# Reshaping a minibinder for a Medicago pseudobarrel protein

The target was a DNA-binding pseudobarrel domain-containing protein from the legume Medicago truncatula, and the sequence used may cover just one domain of it. The site combined strands, a short helical stretch and a loop rich in ring-shaped side chains, with charged residues close by.

Target sequence: MHFLLDKMNLQATFDDYLPPITSLLAYRHNITDMVLDFEKKLTEYDVTKGCMILLYTGNVPQMLDTLKTTVNIIDDCGNLWVCELTFATFPYEHFKIGRRWNRFVEARRLREGVKIRGGASMVGSHDTIYLDVIYN

The starting design, a helical minibinder of 84 residues: NKEDRRKMEKVDEDELMDLALLLMESVPDEKEKEEITKIVKKYLKQKTFALMAELMRTLIRIAKKNGFPLIERRVRRLLRILLA

Backbone model:
Amino acid sequence: MHFLLDKMNLQATFDDYLPPITSLLAYRHNITDMVLDFEKKLTEYDVTKGCMILLYTGNVPQMLDTLKTTVNIIDDCGNLWVCELTFATFPYEHFKIGRRWNRFVEARRLREGVKIRGGASMVGSHDTIYLDVIYN
Amino acid sequence: NKEDRRKMEKVDEDELMDLALLLMESVPDEKEKEEITKIVKKYLKQKTFALMAELMRTLIRIAKKNGFPLIERRVRRLLRILLA
């Protein structure tokens, strides 16, 4: 029953706020119409290590700022997840999106293999990523 | 060649990169960290079948030596996909 001990410790440090689900059922954003987007199939790392890894390639360098320490994730239910943003160059250039990311994974029951799509509404906007979870 | 490209496309490259990152963060030996970095950067520069295989075999060897059997198992699965 190690899960219970982990949940109890998580609850002790758990943010009081959980987004209301029912008020978000009508919310929509359309990432395919956004200026910049990326897709990623989540890895085991992304769903177990408290952060998601985004390679510094494709559109990602234009969507995120290497000097910022936070990023706002707005999910497809309209919830705001304020995440920690870290840029690293070793062993390769990447961002880690952490902190509230773990809560998002738990709230949406994300698993390895789930596809997400992220988008930015404008070039040079480095503070907000709109995110769709694509269940198949 | 086209066959090599087809085989490489079956490998989840994001998973491979994440396993490389995890192993690099986990091993204490700076020489092994440098070895992982060199092969990762070499692969990202050229992205050939041979380099993908060399990266996988390097990760397997280092994971086995340092006692990271879950990383080793995961990379071995990717190698089997590549060589299938």

All structures and binding outcomes here were computed, not measured in the lab.

In the starting model, the binder's helix 2 made most of the contacts, reaching from the target's Lys40 across Tyr45 and Ile53 to the loop bearing Phe90, Pro91 and Tyr92. Helix 3 met the same loop, while helix 5 reached the target's Glu44 and Glu112. A script chose each substitution and applied it to the running best, initially the starting design.

## Trial 1: M17Q

M17Q came out weaker than the running best in predicted binding. The binder's Met17, in helix 2, had rested against the target's Leu55 and Tyr92, with a backbone hydrogen bond to the latter. The glutamine variant could not be placed reliably on the target, so its contacts were unknown. Glutamine is about as long as methionine, but its polar amide probably suited these greasy neighbours less well. Met17 stayed.

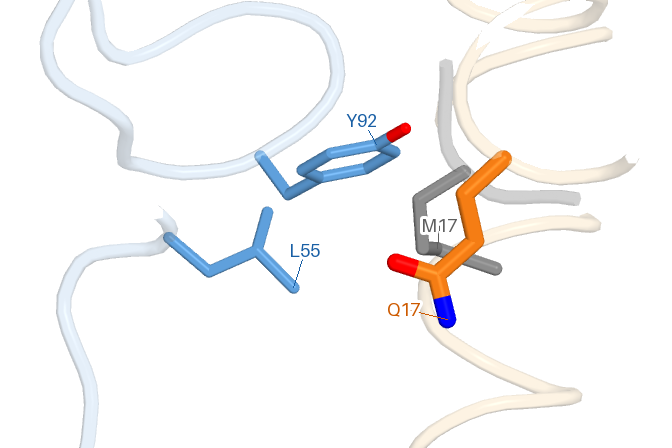
M17Q beside the target's Leu55 and Tyr92, with the old side chain in gray, the new one in orange and target residues in blue. In every panel, a dashed line is a polar contact in that particular model; the text counts only contacts that most of the models share.

## Trial 2: R74H

Consider R74H, which lowered the predicted affinity relative to the running best. From helix 5, the binder's Arg74 had leaned on the target's Glu44 and formed salt bridges with both Glu44 and Glu112. With histidine, the arrangement of the complex was uncertain. A shorter, mostly uncharged side chain was presumably unable to span the two carboxylates, and arginine was retained.

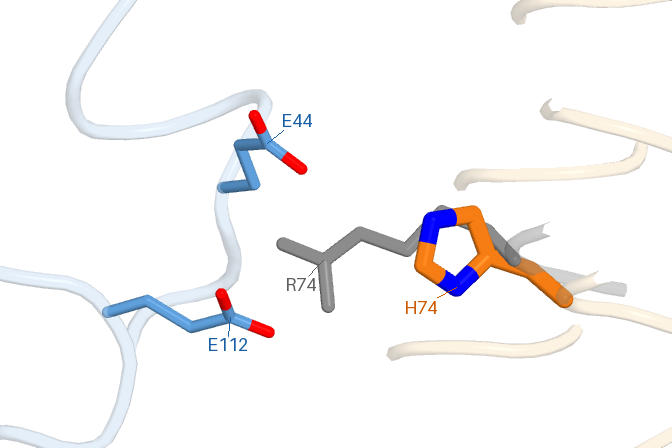
R74H with the target's Glu44 and Glu112.

## Trial 3: M24Y

The M24Y variant was built from the running best and was predicted to be much the stronger binder. Methionine and tyrosine at this helix 2 position both lay against the target's Phe90 and Pro91, but a flat aromatic side chain may have fitted those rings more snugly. Elsewhere, the binder's Lys41 gained a hydrogen bond to the backbone of the target's Thr89. M24Y was carried forward.

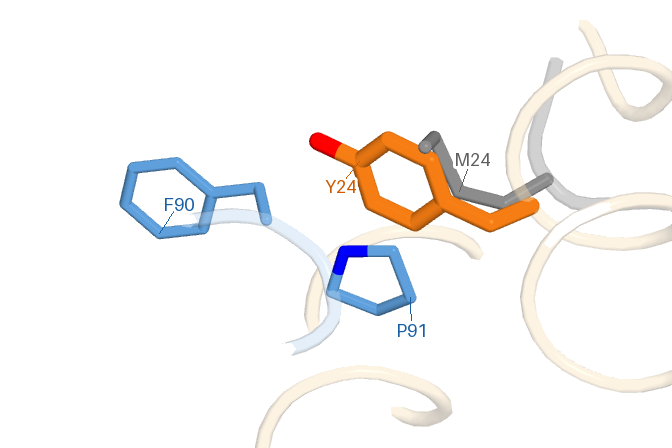
M24Y next to the target's Phe90 and Pro91.

## Trial 4: T37F

T37F yielded a binder expected to grip the target less firmly than the running best. Phenylalanine kept the contacts that Thr37, in helix 3, had made with the target's Phe90 and Pro91, but the binder's Lys41 lost its hydrogen bond to the target's Thr89. With the binder's Tyr24 already on this loop, another large ring may have crowded it. Threonine remained.

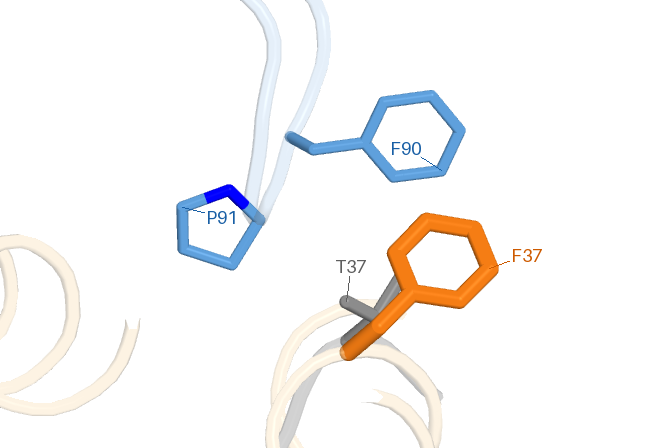
T37F alongside the target's Phe90 and Pro91.

## Trial 5: L22S

L22S and the running best were roughly equivalent in predicted binding. Serine, like leucine before it, touched the target's Tyr45 from helix 2, and the binder's Glu25 now settled against that ring too. Either leucine's bulk contributed little or the neighbour made up for it. The substitution was not adopted.

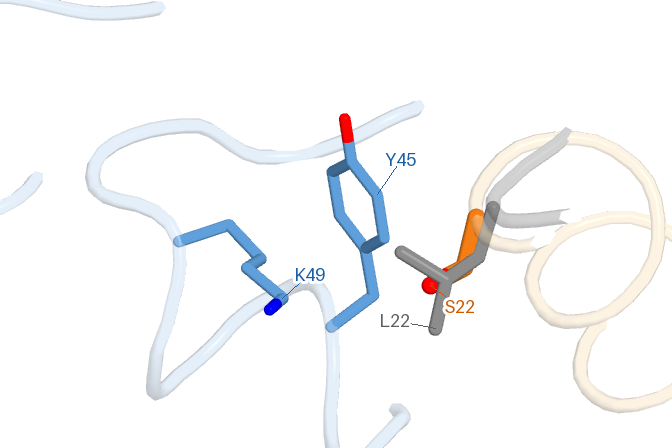
L22S with the target's Tyr45 and Lys49.

## Trial 6: I36V

With I36V, the computed affinity was neither clearly raised nor lowered relative to the running best. The binder's Ile36, in helix 3, only grazed the target's Pro91, and valine did the same. Trimming one carbon from such a marginal contact apparently mattered little, so isoleucine stayed.

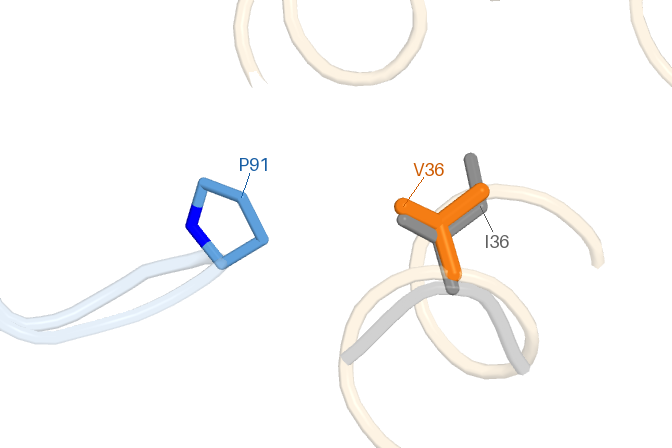
I36V near the target's Pro91.

## Trial 7: L21H

Built from the running best, the L21H variant was by far the weaker binder in the prediction. Leu21 sat on helix 2 in the middle of the interface, among the target's Tyr45, Ile53, Pro91, Tyr92 and His94. Histidine added a hydrogen bond to His94 but lost touch with Ile53. The new bond probably could not repay the cost of burying a polar ring in largely nonpolar surroundings. Leucine was kept.

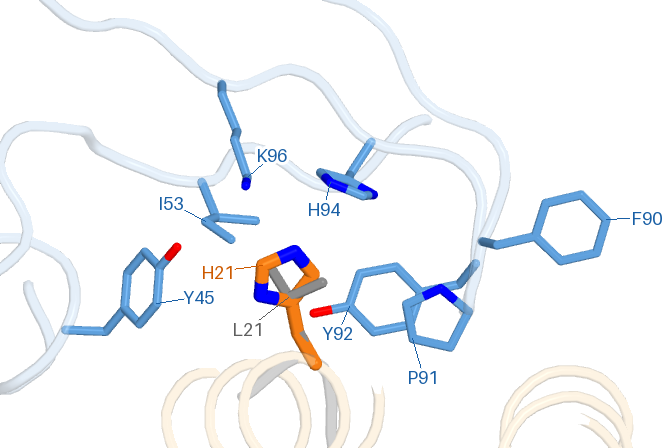
L21H among the target's Tyr45, Ile53, Pro91, Tyr92 and His94.

## Trial 8: E25V

E25V gave a binder predicted to hold the target far less firmly than the running best did. In that design, Glu25 on helix 2 made a hydrogen bond to the target's Tyr45 and a salt bridge with its Lys96. Valine, short and uncharged, could supply neither and found no lasting contact of its own. That loss likely explained the drop, and Glu25 stayed.

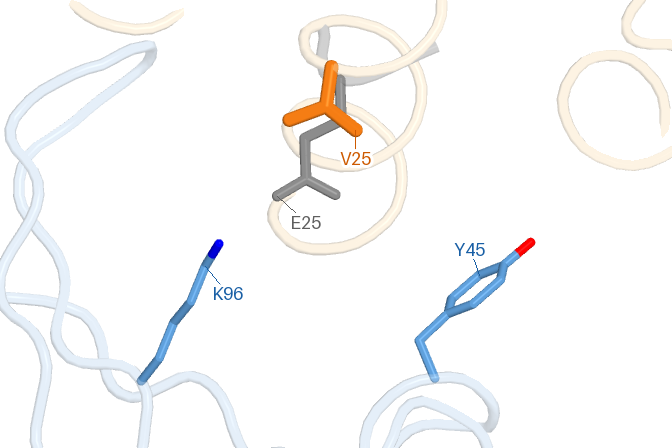
E25V with the target's Tyr45 and Lys96.

## Trial 9: D18F

Set against the running best, D18F was weaker in modelled binding. The binder's Asp18, in helix 2, had formed a salt bridge with the target's Lys40 and a hydrogen bond to Thr43, while nestling against Thr43, Tyr45 and Ile53. It also lay near the target's similarly charged Asp46.

Phenylalanine removed that possible repulsion and touched the target's Thr43, Glu44 and Tyr45, but gave up both polar bonds. The binder's Asp14, Leu21 and Leu22 also lost contact with the target's Lys40, His94 and Tyr45, respectively, suggesting that the ring unsettled the helix. Aspartate was retained.

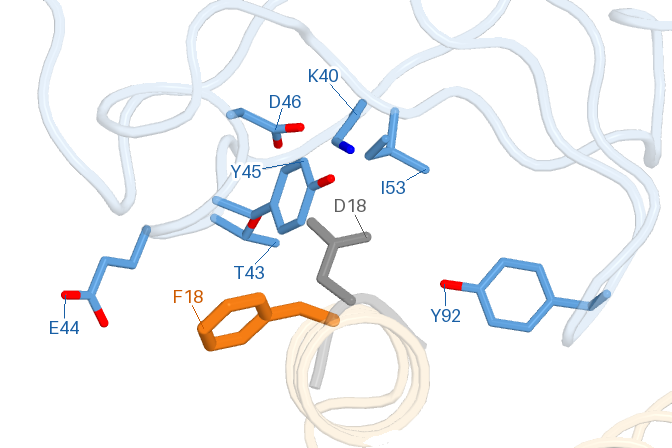
D18F amid the target's Lys40, Thr43, Glu44, Tyr45, Asp46 and Ile53.

## Trial 10: R74Y

Consider R74Y: relative to the running best, predicted affinity fell sharply. Arginine's salt bridges to the target's Glu44 and Glu112 disappeared, and tyrosine made no consistent contact in their place. The binder's Asp18 also lost its salt bridge to the target's Lys40, and the binder's Leu21 parted from the target's Tyr45. Together with the histidine result, this pointed to a need for a long, positively charged side chain. Arg74 stayed.

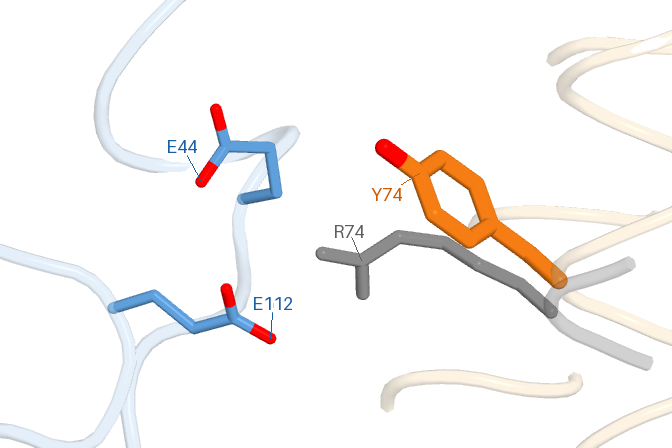
R74Y beside the target's Glu44 and Glu112.

## Trial 11: L70K

The L70K variant, made from the running best, was computed to be a far stronger binder. Leu70 in helix 5 had no persistent contact with the target, whereas lysine formed a salt bridge with the target's Glu44. A second positive charge plausibly reinforced the binder's Arg74 at this acidic patch. L70K joined M24Y in the running best.

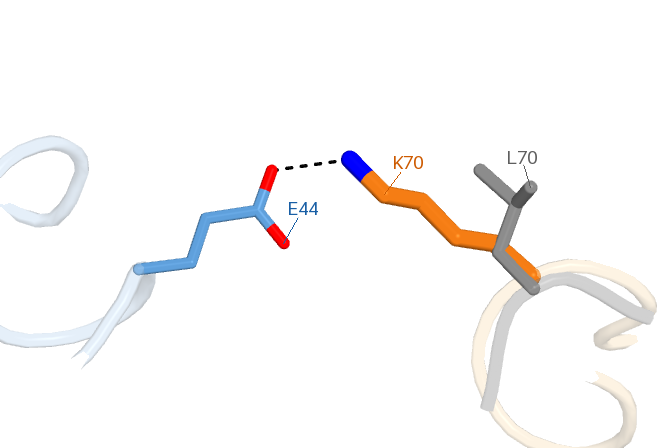
L70K with the target's Glu44.

## Trial 12: V40S

V40S produced a binder predicted to grip more firmly than the running best. The binder's Val40, in helix 3, had touched the target's Pro91 and Tyr92. Serine kept only Tyr92, but the binder's neighbouring Lys41 now lay against both. The smaller side chain may have let that lysine settle onto the loop. V40S was carried forward.

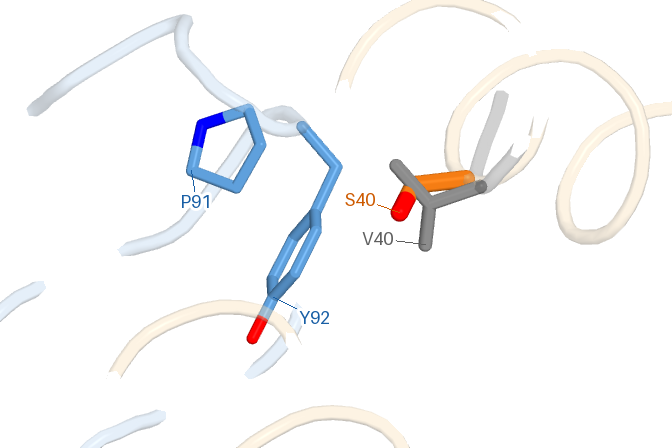
V40S next to the target's Pro91 and Tyr92.

## Trial 13: E15M

E15M was about level with the running best in predicted binding. The binder's Glu15, in helix 2, had placed a negative charge near the target's Glu112. Methionine removed the charge and only brushed the target's Thr43 and Glu112. Perhaps the repulsion had been mild to begin with. The running best was unchanged.

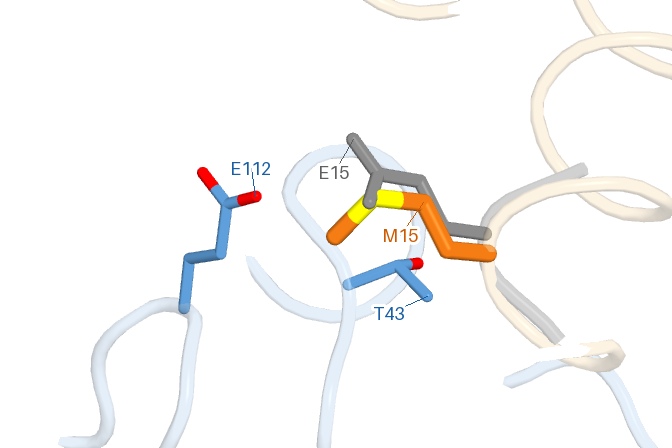
E15M near the target's Thr43 and Glu112.

## Trial 14: K41Q

Take K41Q, which left the expected affinity about where the running best had it. The binder's Lys41, in helix 3, had hydrogen-bonded to the backbone of the target's Thr89 and rested on Pro91 and Tyr92. Glutamine bonded to the backbones of both Thr89 and Pro91 and still lay against Tyr92. A long hydrogen-bond donor seemed sufficient, with or without a charge. Lysine stayed.

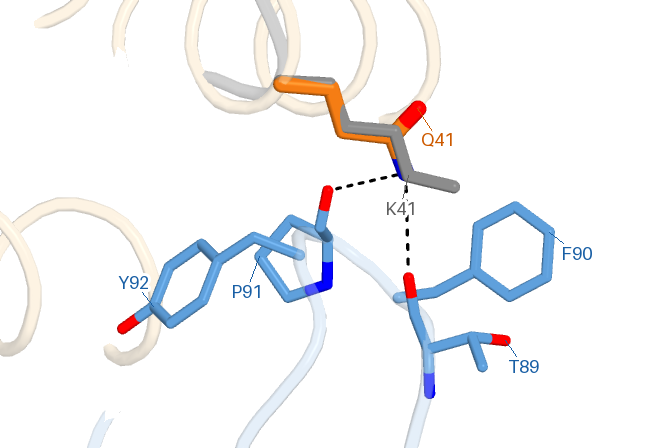
K41Q alongside the target's Thr89, Phe90, Pro91 and Tyr92.

## Trial 15: L21F

The L21F variant was built from the running best and was modelled as much the weaker binder. Phenylalanine kept all of leucine's partners and also reached the target's Lys96. However, the binder's Asp18 and Glu25 both came away from the target's Tyr45, with Glu25 losing its hydrogen bond. As with histidine, a rigid ring may have been a poor match for this pocket, here displacing its neighbours. Leu21 remained.

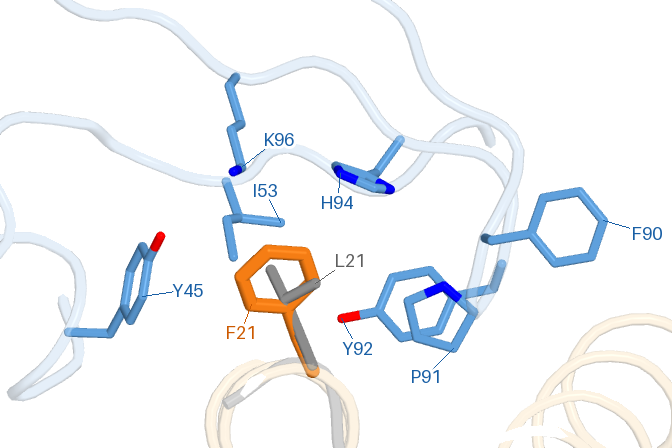
L21F among the target's Tyr45, Ile53, Pro91, Tyr92, His94 and Lys96.

## Trial 16: D12G

D12G yielded a binder expected to hold on about as firmly as the running best. Asp12, in a binder loop, had formed a salt bridge with the target's Lys41. Glycine made no stable contact, but the binder's Glu13 gained one with the target's Leu55. The bridge may have been worth little, or the new contact offset its loss. D12G was not adopted.

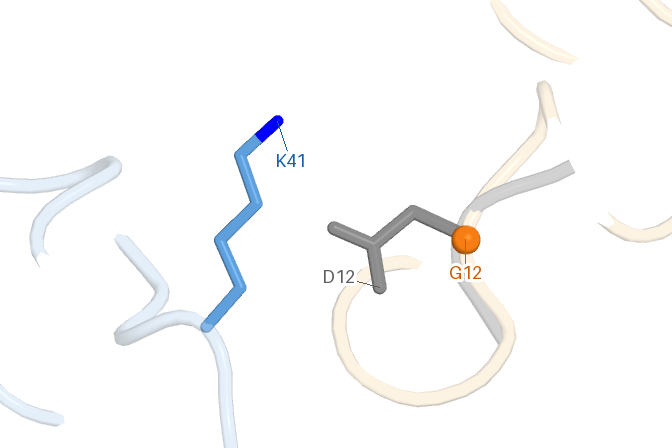
D12G with the target's Lys41.

## What this target wants from a binder

The best design overall combined M24Y, V40S and L70K, and its predicted binding was far stronger than that of the start.

Final sequence: NKEDRRKMEKVDEDELMDLALLLYESVPDEKEKEEITKISKKYLKQKTFALMAELMRTLIRIAKKNGFPKIERRVRRLLRILLA

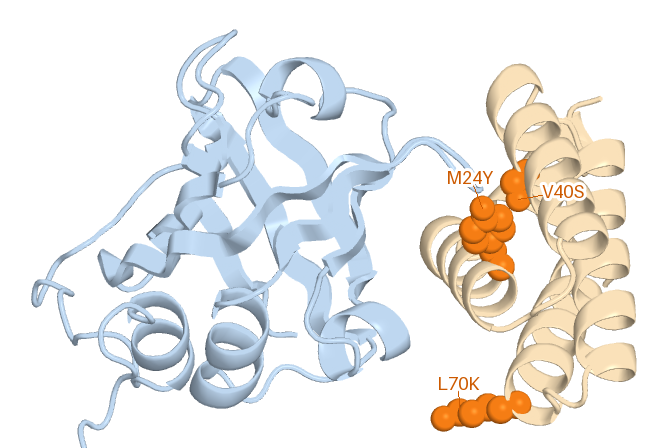
The whole final complex, with the target in pale blue, the binder in pale orange and side chains that differ from the start as orange spheres.

At the centre of the interface, the predictions favored leucine at binder position 21, nonpolar and of moderate size. They preferred methionine to glutamine at 17, against the target's Leu55 and Tyr92, and tyrosine at 24, against its Phe90 and Pro91. Where helix 3 met that loop, they favored the small Thr37 and Ser40, with either lysine or glutamine at 41 to bond to the target's backbone.

Around this core, the predictions favored complementary charges: the binder's Asp18 and Glu25 for the target's Lys40 and Lys96, and the binder's Lys70 and Arg74 for the acidic patch around the target's Glu44. Binder positions 12, 15, 22 and 36 each tolerated the one substitution tried. The changes to avoid, on these predictions, were rings at 18, 21, 37 or 74 and the loss of charge at 18, 25 or 74.